Scientist: The target is a phosphoribosyltransferase from Pseudomonadota.

Target sequence: MHADIQGTCGACQRNPPAFASAVALYRYAPPVDHFIRALKFHHDLAMATLLGQSLATAVSNAPAHPDVIVPVPMHPARLRHRGFNQAVEIARPVARELGLAMDLDGVVRVRDTAAQARLTKPERRRNLRRAFEARRDYDGLSVALIDDVMTTGETAHHLARTLLKAGAREVTVWVIARTSSGR

Starting minibinder: QEEPILYPPEAELSSGELVDVTFDLSEDLDMKYTAEPDENGDITIDMEIIKDGETYTLTVIMRVIQ

Co-folded model of the target and the binder:
Amino acid sequence: MHADIQGTCGACQRNPPAFASAVALYRYAPPVDHFIRALKFHHDLAMATLLGQSLATAVSNAPAHPDVIVPVPMHPARLRHRGFNQAVEIARPVARELGLAMDLDGVVRVRDTAAQARLTKPERRRNLRRAFEARRDYDGLSVALIDDVMTTGETAHHLARTLLKAGAREVTVWVIARTSSGR
Amino acid sequence: QEEPILYPPEAELSSGELVDVTFDLSEDLDMKYTAEPDENGDITIDMEIIKDGETYTLTVIMRVIQ
Repeated sequence: MHADIQGTCGACQRNPPAFASAVALYRYAPPVDHFIRALKFHHDLAMATLLGQSLATAVSNAPAHPDVIVPVPMHPARLRHRGFNQAVEIARPVARELGLAMDLDGVVRVRDTAAQARLTKPERRRNLRRAFEARRDYDGLSVALIDDVMTTGETAHHLARTLLKAGAREVTVWVIARTSSGR
Repeated sequence: QEEPILYPPEAELSSGELVDVTFDLSEDLDMKYTAEPDENGDITIDMEIIKDGETYTLTVIMRVIQ
């Protein structure tokens, strides 16, 4: 395992995340940030496949042994406008190479927190607390969340809380890139 | 406030000359790339950008953290 999230911010140490661990391949900085944004703008499925294959290689050596992959869901309104969920496209090669099922509809995003740019930081945190709903039982399952980028980890934290309340034994986070220190 | 996606400060013209140019990847650029992952998860990306009648080539590497 070459990726590590230990000791990245003081807020994380005071309020530990609900997820047990996280793997990030790259720092979200040039050149990585440009290609992740280009994936979003140009719907570059070849890049999504490449990044997903690299993620699969990295996590195959990780101690986590998930039962199911959950790509971080996109709010339905945003999905209708964008036309695809990049987390799903990254997750496809991971699921294929690891032989794991993908769960695309067991958890839904019911609040569009990313589209509410005029909200303050505290308002965004309040909306995130109830942003996700479980639509199935995850009793005893170990879940891997997949997303393209993790910044503060707040989205992953609240999604992990939702899964744990639905019975999941453990939640691990796998992302292509993460920001450093919130600058 | 959204910043433009800029990439990278140095590129090679078809003549072989190295130039400092900045590309905004959020624009509709005429671009092709090939990408080669290695055994460590680093990805070398060779890009070809056509702009204003010139062809630029540049190589970038996505490096795995730690």

Every structure and outcome here is computed, and none comes from an assay.

What does p.Leu25Ser/p.Ile61Trp do to the binder?

Colleague: Predicted affinity falls. Binder Leu25, in a loop, rests against target His34, while Ile61, in strand 5, only grazes target Pro31. The variant has no reliable placement. Losing leucine's nonpolar surface or adding a bulky tryptophan could be responsible.

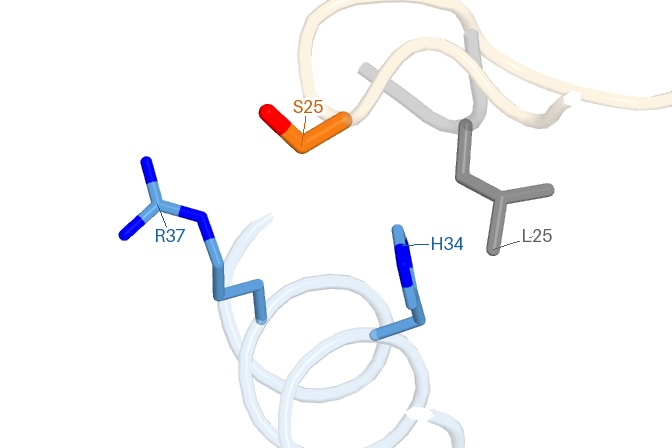
Binder p.Leu25Ser near target His34 and Arg37, overlaid on the earlier pose, with the old side chain gray, the new one orange and target residues blue. Here and below, any dashes link polar atoms that lie close in one sampled model; the text goes by what most predictions agree on, which may be fewer bonds.

Scientist: And p.Leu6Ser/p.Ser26Met, in strand 1 and a loop?

Colleague: This pair lowers predicted affinity, and its position on the target is uncertain. Neither original residue touches the target consistently, so the contacts don't explain it.

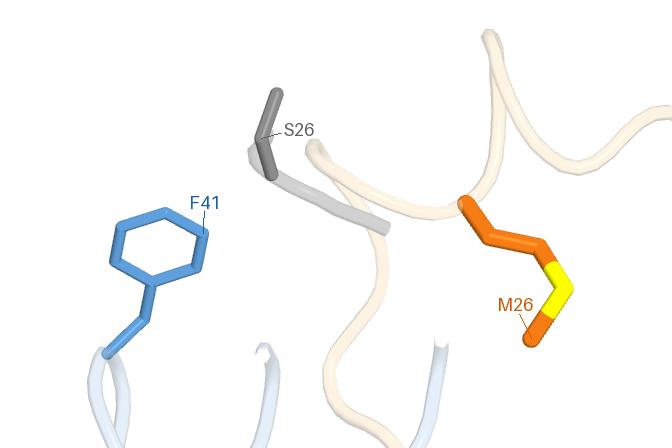
Binder p.Ser26Met near target Phe41, overlaid on the earlier pose.

Scientist: What about p.Glu27Phe/p.Ile65Lys, both in loops?

Colleague: Predicted affinity drops, with no dependable pose. Binder Glu27 has no stable contact, but Ile65 lies along target Ala24, Leu25, Tyr26 and Arg27 and forms a backbone hydrogen bond with that Leu25. Lysine may suit this stretch poorly, being charged and beside an arginine, though Phe27 could also contribute.

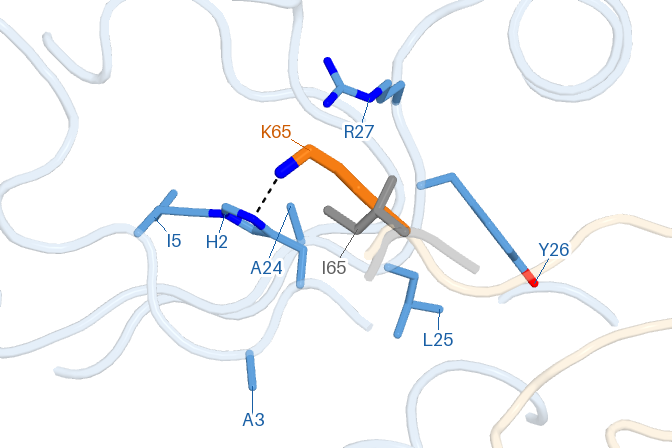
Binder p.Ile65Lys with target Ala24, Leu25, Tyr26 and Arg27.

Scientist: How does p.Tyr7Met/p.Leu13Lys in strand 1 fare?

Colleague: Predicted affinity holds about level, so the starting design remains the running best. Binder Tyr7 covers target Pro31 and His34, whereas Met7 meets His34 and Phe35. The flexible methionine seems to trade one patch for another. Position 13 makes no lasting contact as leucine or lysine.

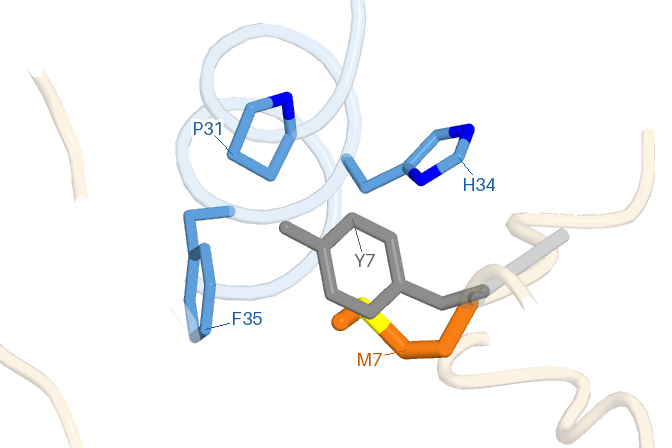
Binder p.Tyr7Met with target Pro31, His34 and Phe35.

Scientist: What happens with p.Ile45Val/p.Met47Asp in strand 4?

Colleague: Predicted affinity falls sharply. Binder Ile45 and Met47 both press against target Phe35, and the variant cannot be placed with confidence. Valine shortens one side chain, and aspartate would bring a charge to a nonpolar face where shedding water is costly. Either could spoil the fit.

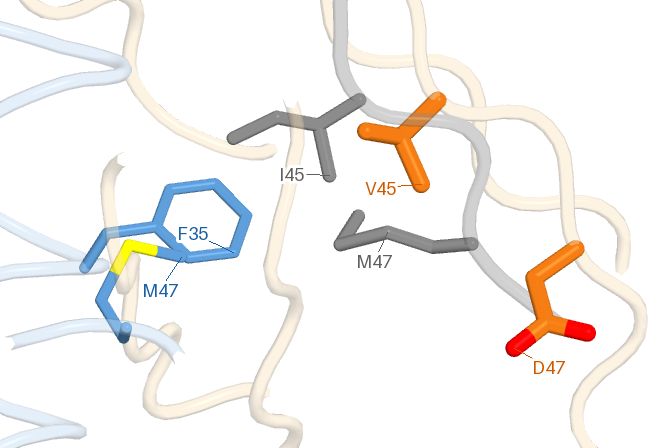
Binder p.Ile45Val/p.Met47Asp near target Phe35 and Met47, overlaid on the earlier pose.

Scientist: And p.Tyr7Phe/p.Pro37Ile/p.Val60Ser, in strands 1, 3 and 5?

Colleague: Predicted affinity rises, making this the running best. Binder Phe7, lacking tyrosine's hydroxyl, moves from target Pro31 to Phe35 while keeping His34. Ile37 retains proline's contact with target Leu50 and adds Ser54. Ser60 stays on target Pro31 and also meets Phe35.

Elsewhere, the backbones of binder Glu3 and Pro4 gain hydrogen bonds to target Arg37, and binder Leu25 shifts from target His34 to Ala38. Closer packing on the target's helices may explain the gain, but this step cannot divide the credit.

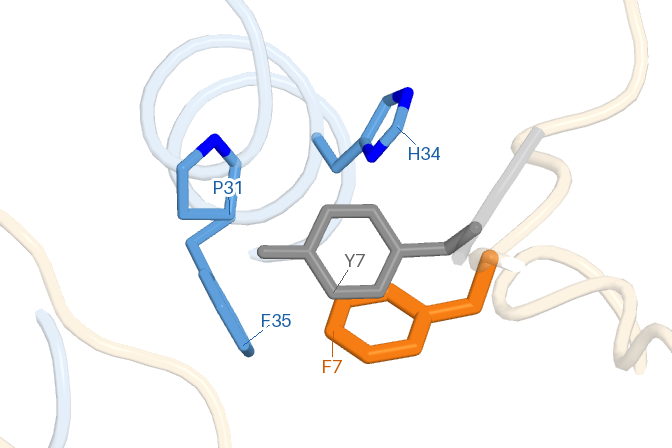
Binder p.Tyr7Phe with target Pro31, His34 and Phe35.

Scientist: On that background, what does p.Ile5Glu/p.Met62Gln do?

Colleague: It brings a large fall in predicted affinity and leaves the pose unresolved. Binder Ile5, in a loop, leans on target His34 and Arg37. Met62, in strand 5, nestles among target Tyr26, Val32, Phe35 and Leu51. Glutamine is similar in size, but its amide would probably lack partners in that greasy pocket. Glu5 also gives up nonpolar surface, so both are suspects.

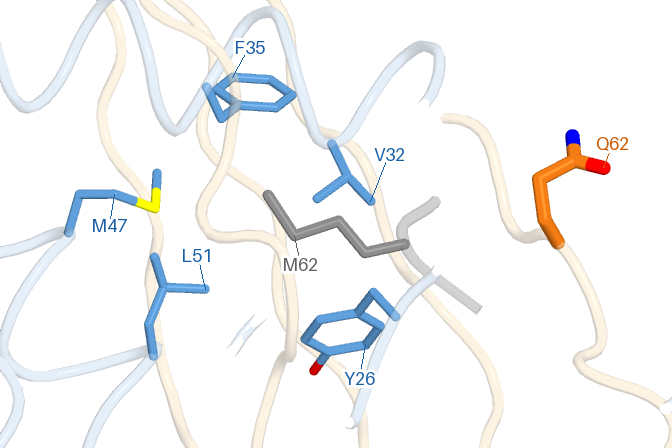
Binder p.Met62Gln among target Tyr26, Val32, Phe35 and Leu51, overlaid on the earlier pose.

Scientist: What about p.Val64Trp alone, in the terminal loop?

Colleague: Predicted affinity goes down. Binder Val64 touches target Tyr26. Tryptophan keeps that contact, reaches target Leu25, Thr57 and Ala58, and hydrogen-bonds to Ser54. Yet binder Pro4 loses its backbone bond to target Arg37. The large ring may nudge the whole binder, so added local contact need not help.

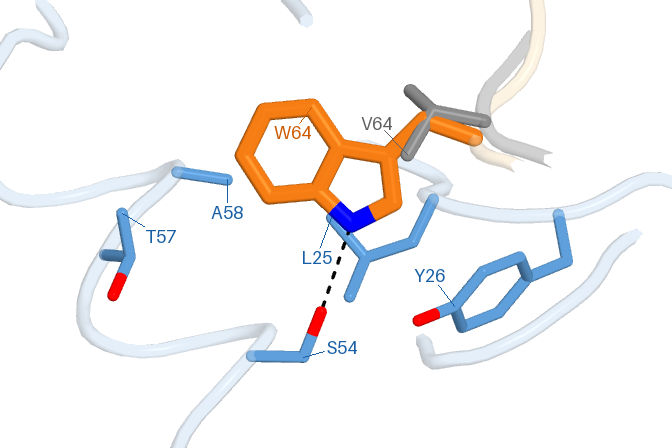
Binder p.Val64Trp with target Leu25, Tyr26, Ser54, Thr57 and Ala58.

Scientist: And p.Glu10Gln/p.Met31Gln, in strands 1 and 3?

Colleague: Here predicted affinity rises, and both join the running best. The pair removes a negative charge and makes a nonpolar side chain polar. Neither position engages the target steadily before or after, so the contacts offer no explanation.

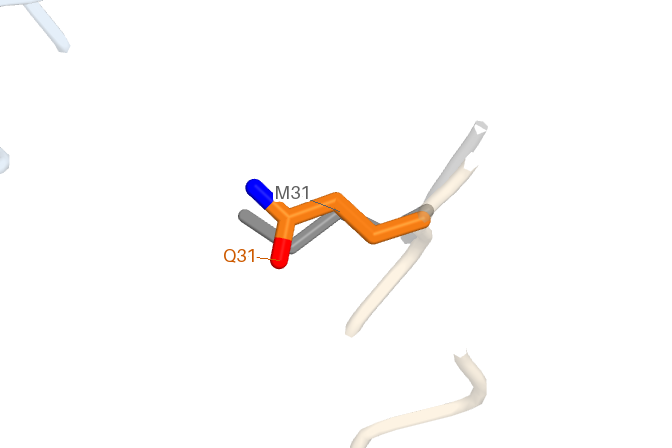
Binder p.Met31Gln, with no target residue close enough to draw.

Scientist: How about p.Phe7Ile/p.Ile61Arg?

Colleague: The result is lower predicted affinity. Binder Phe7 spans target His34 and Phe35, but Ile7 keeps only Phe35. Phenylalanine, tyrosine and methionine all reach His34, so the shorter, branched isoleucine may lack the length. Arg61 merely brushes target Pro31, as Ile61 does, although its charge could still matter.

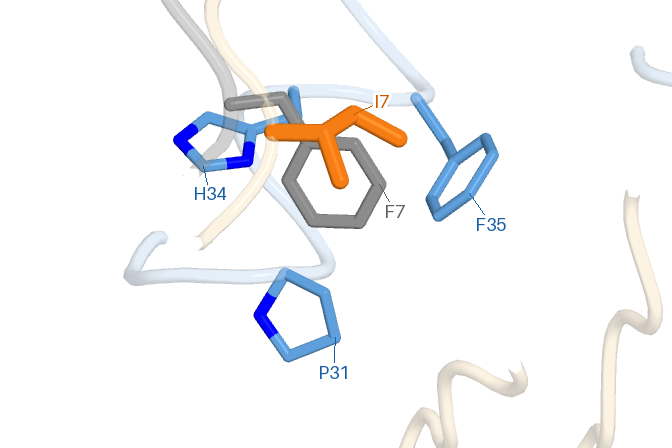
Binder p.Phe7Ile with target Pro31, His34 and Phe35.

Scientist: What if p.Ile37Pro restores the starting residue?

Colleague: Predicted affinity falls steeply, and no convincing pose emerges. In the running best, binder Ile37 lies across target Leu50, Gln53 and Ser54. Proline has less reach and no backbone NH, so it may weaken both the packing and strand 3. This single substitution shows that isoleucine matters in the current background, even though the starting design accommodates proline.

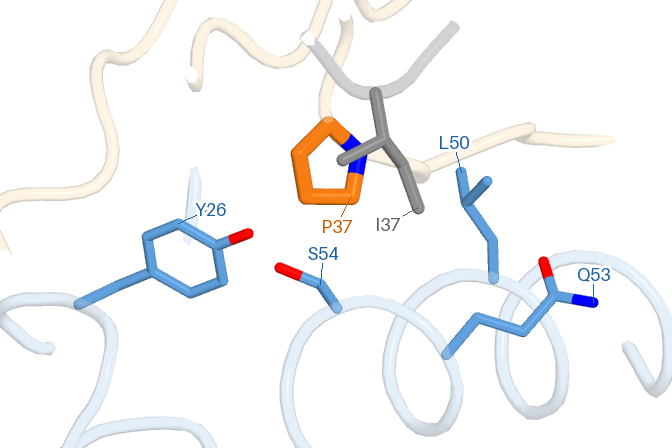
Binder p.Ile37Pro near target Leu50, Gln53 and Ser54, overlaid on the earlier pose.

Scientist: And p.Glu3Thr, near the N terminus?

Colleague: That reduces predicted affinity. Binder Glu3 by now only skims target Arg37. Thr3 forms a backbone hydrogen bond with it, but binder Pro4 loses its own. The exchange may be unfavorable, or the glutamate's negative charge may help near arginine even without a salt bridge.

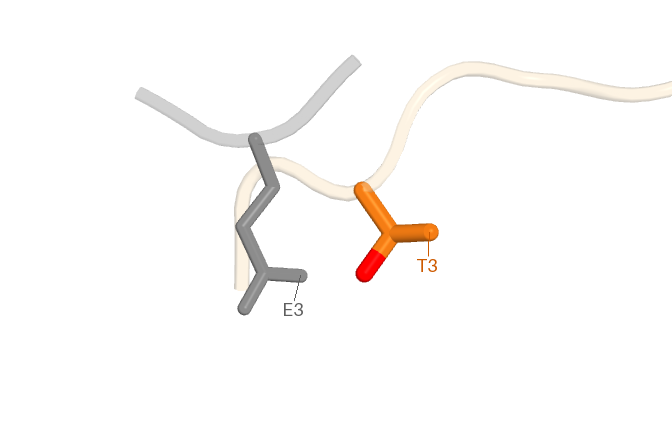
Binder p.Glu3Thr, with the old binder overlaid on the new pose and no target residue close enough to draw.

Scientist: What comes of p.Ser26Glu/p.Tyr33Phe?

Colleague: A large drop in predicted affinity. In strand 3, binder Tyr33 hydrogen-bonds to target Asp44 and rests on target Met47. Phe33 touches that methionine and Ala46, but has no hydroxyl for the bond. Binder Glu26 keeps serine's contact with target Phe41 and adds a backbone bond to His42.

The binder also gains a salt bridge from Glu2 to target Arg37 and contact between Ala35 and target Leu50, while Pro4 loses its bond to Arg37. The missing hydroxyl is a plausible cause, but it isn't tested alone.

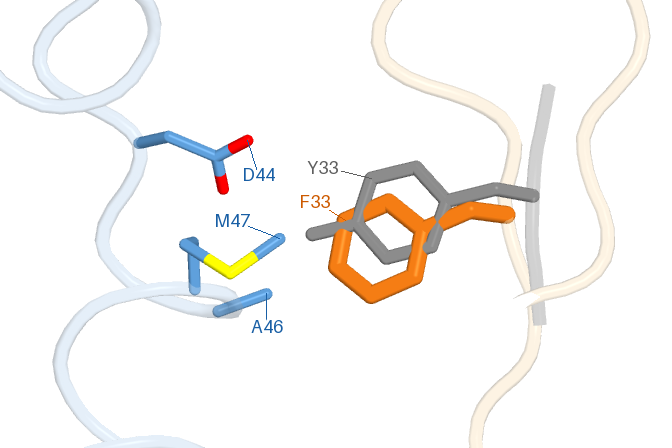
Binder p.Tyr33Phe with target Asp44, Ala46 and Met47.

Scientist: What does p.Pro9Val in strand 1 do?

Colleague: Predicted affinity rises, and Val9 is carried forward. Neither residue has a stable target contact, though binder Glu2 now settles against target Phe41. Valine generally suits strands better than proline, so the benefit may come through the binder's own shape.

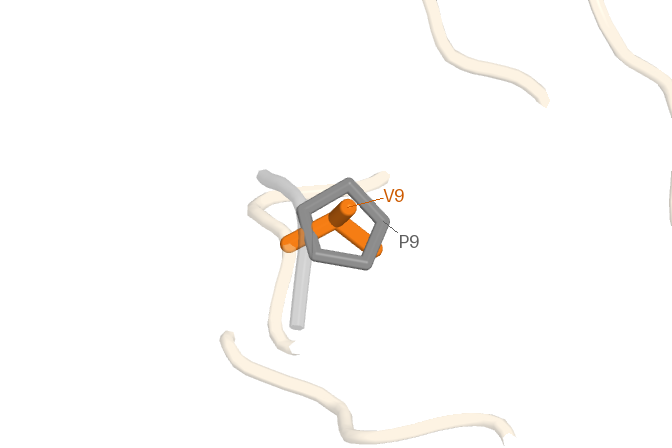
Binder p.Pro9Val, with no target residue close enough to draw.

Scientist: And p.Leu13Lys/p.Gly41Ala?

Colleague: With these, predicted affinity climbs, giving a new running best. In strand 4, binder Gly41 makes backbone hydrogen bonds to target Tyr26 and Ser54. Ala41 keeps the Tyr26 bond and instead sits against Ser54 and Thr57, suggesting that its methyl fills a small gap.

Binder Ile5 and Leu25 gain contact with target His34, and Ile5 with Ala38, while binder Tyr33 loses its packing against target Asp44 but keeps the hydrogen bond. Lys13 again has no steady contact, which makes alanine the likelier contributor, without isolating it.

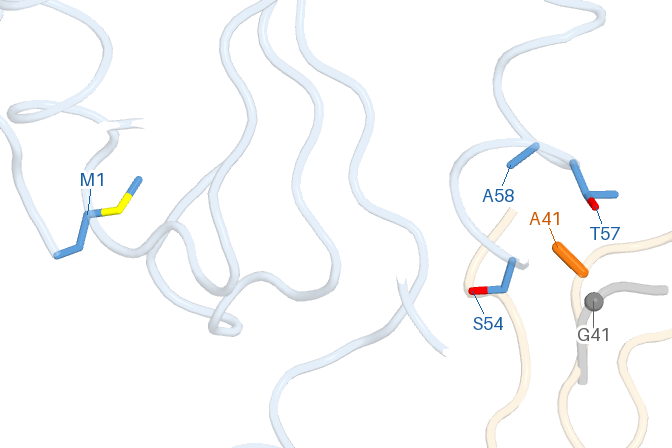
Binder p.Gly41Ala with target Ser54, Thr57 and Ala58.

Scientist: Which design is best overall?

Colleague: That one, with a confidently modelled interface and far higher predicted affinity than the start. It carries p.Tyr7Phe/p.Pro9Val/p.Glu10Gln/p.Leu13Lys/p.Met31Gln/p.Pro37Ile/p.Gly41Ala/p.Val60Ser.

Final sequence: QEEPILFPVQAEKSSGELVDVTFDLSEDLDQKYTAEIDENADITIDMEIIKDGETYTLTSIMRVIQ

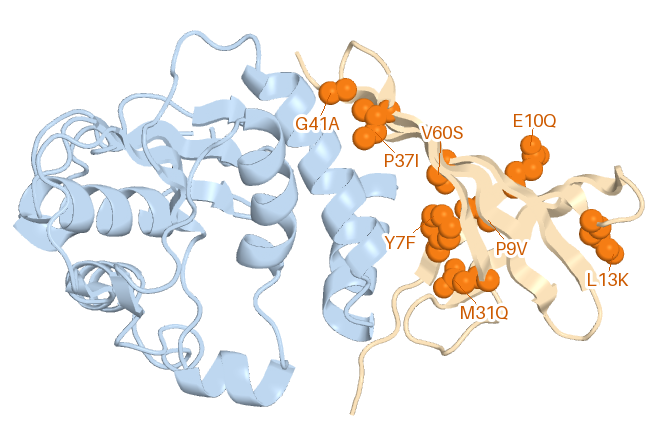
The final complex, with the target pale blue, the binder pale orange and side chains that differ from the start as orange spheres.

Scientist: So what does this target want from a binder?

Colleague: The predictions favor a largely nonpolar face over target Phe35, Tyr26 and Leu50, supplied by binder Phe7, Ile43, Ile45, Met47 and Met62. Position 7 appears to need enough reach for target His34, which binder Ile5 and Leu25 also cover. Along the helix bearing target Ser54, they favor isoleucine at binder position 37 and a small alanine at 41.

Around that face, they favor keeping binder Tyr33's hydroxyl for target Asp44, Glu3 and the Pro4 backbone near target Arg37, and compact Val64 and Ile65 along the target's Tyr26 loop. Valine is preferred at position 9, apparently indirectly.

They disfavor proline at binder position 37, tryptophan at 64 and threonine at 3. Charged or polar replacements at 5, 25, 47, 62 and 65 also look risky, although that evidence comes only from paired substitutions.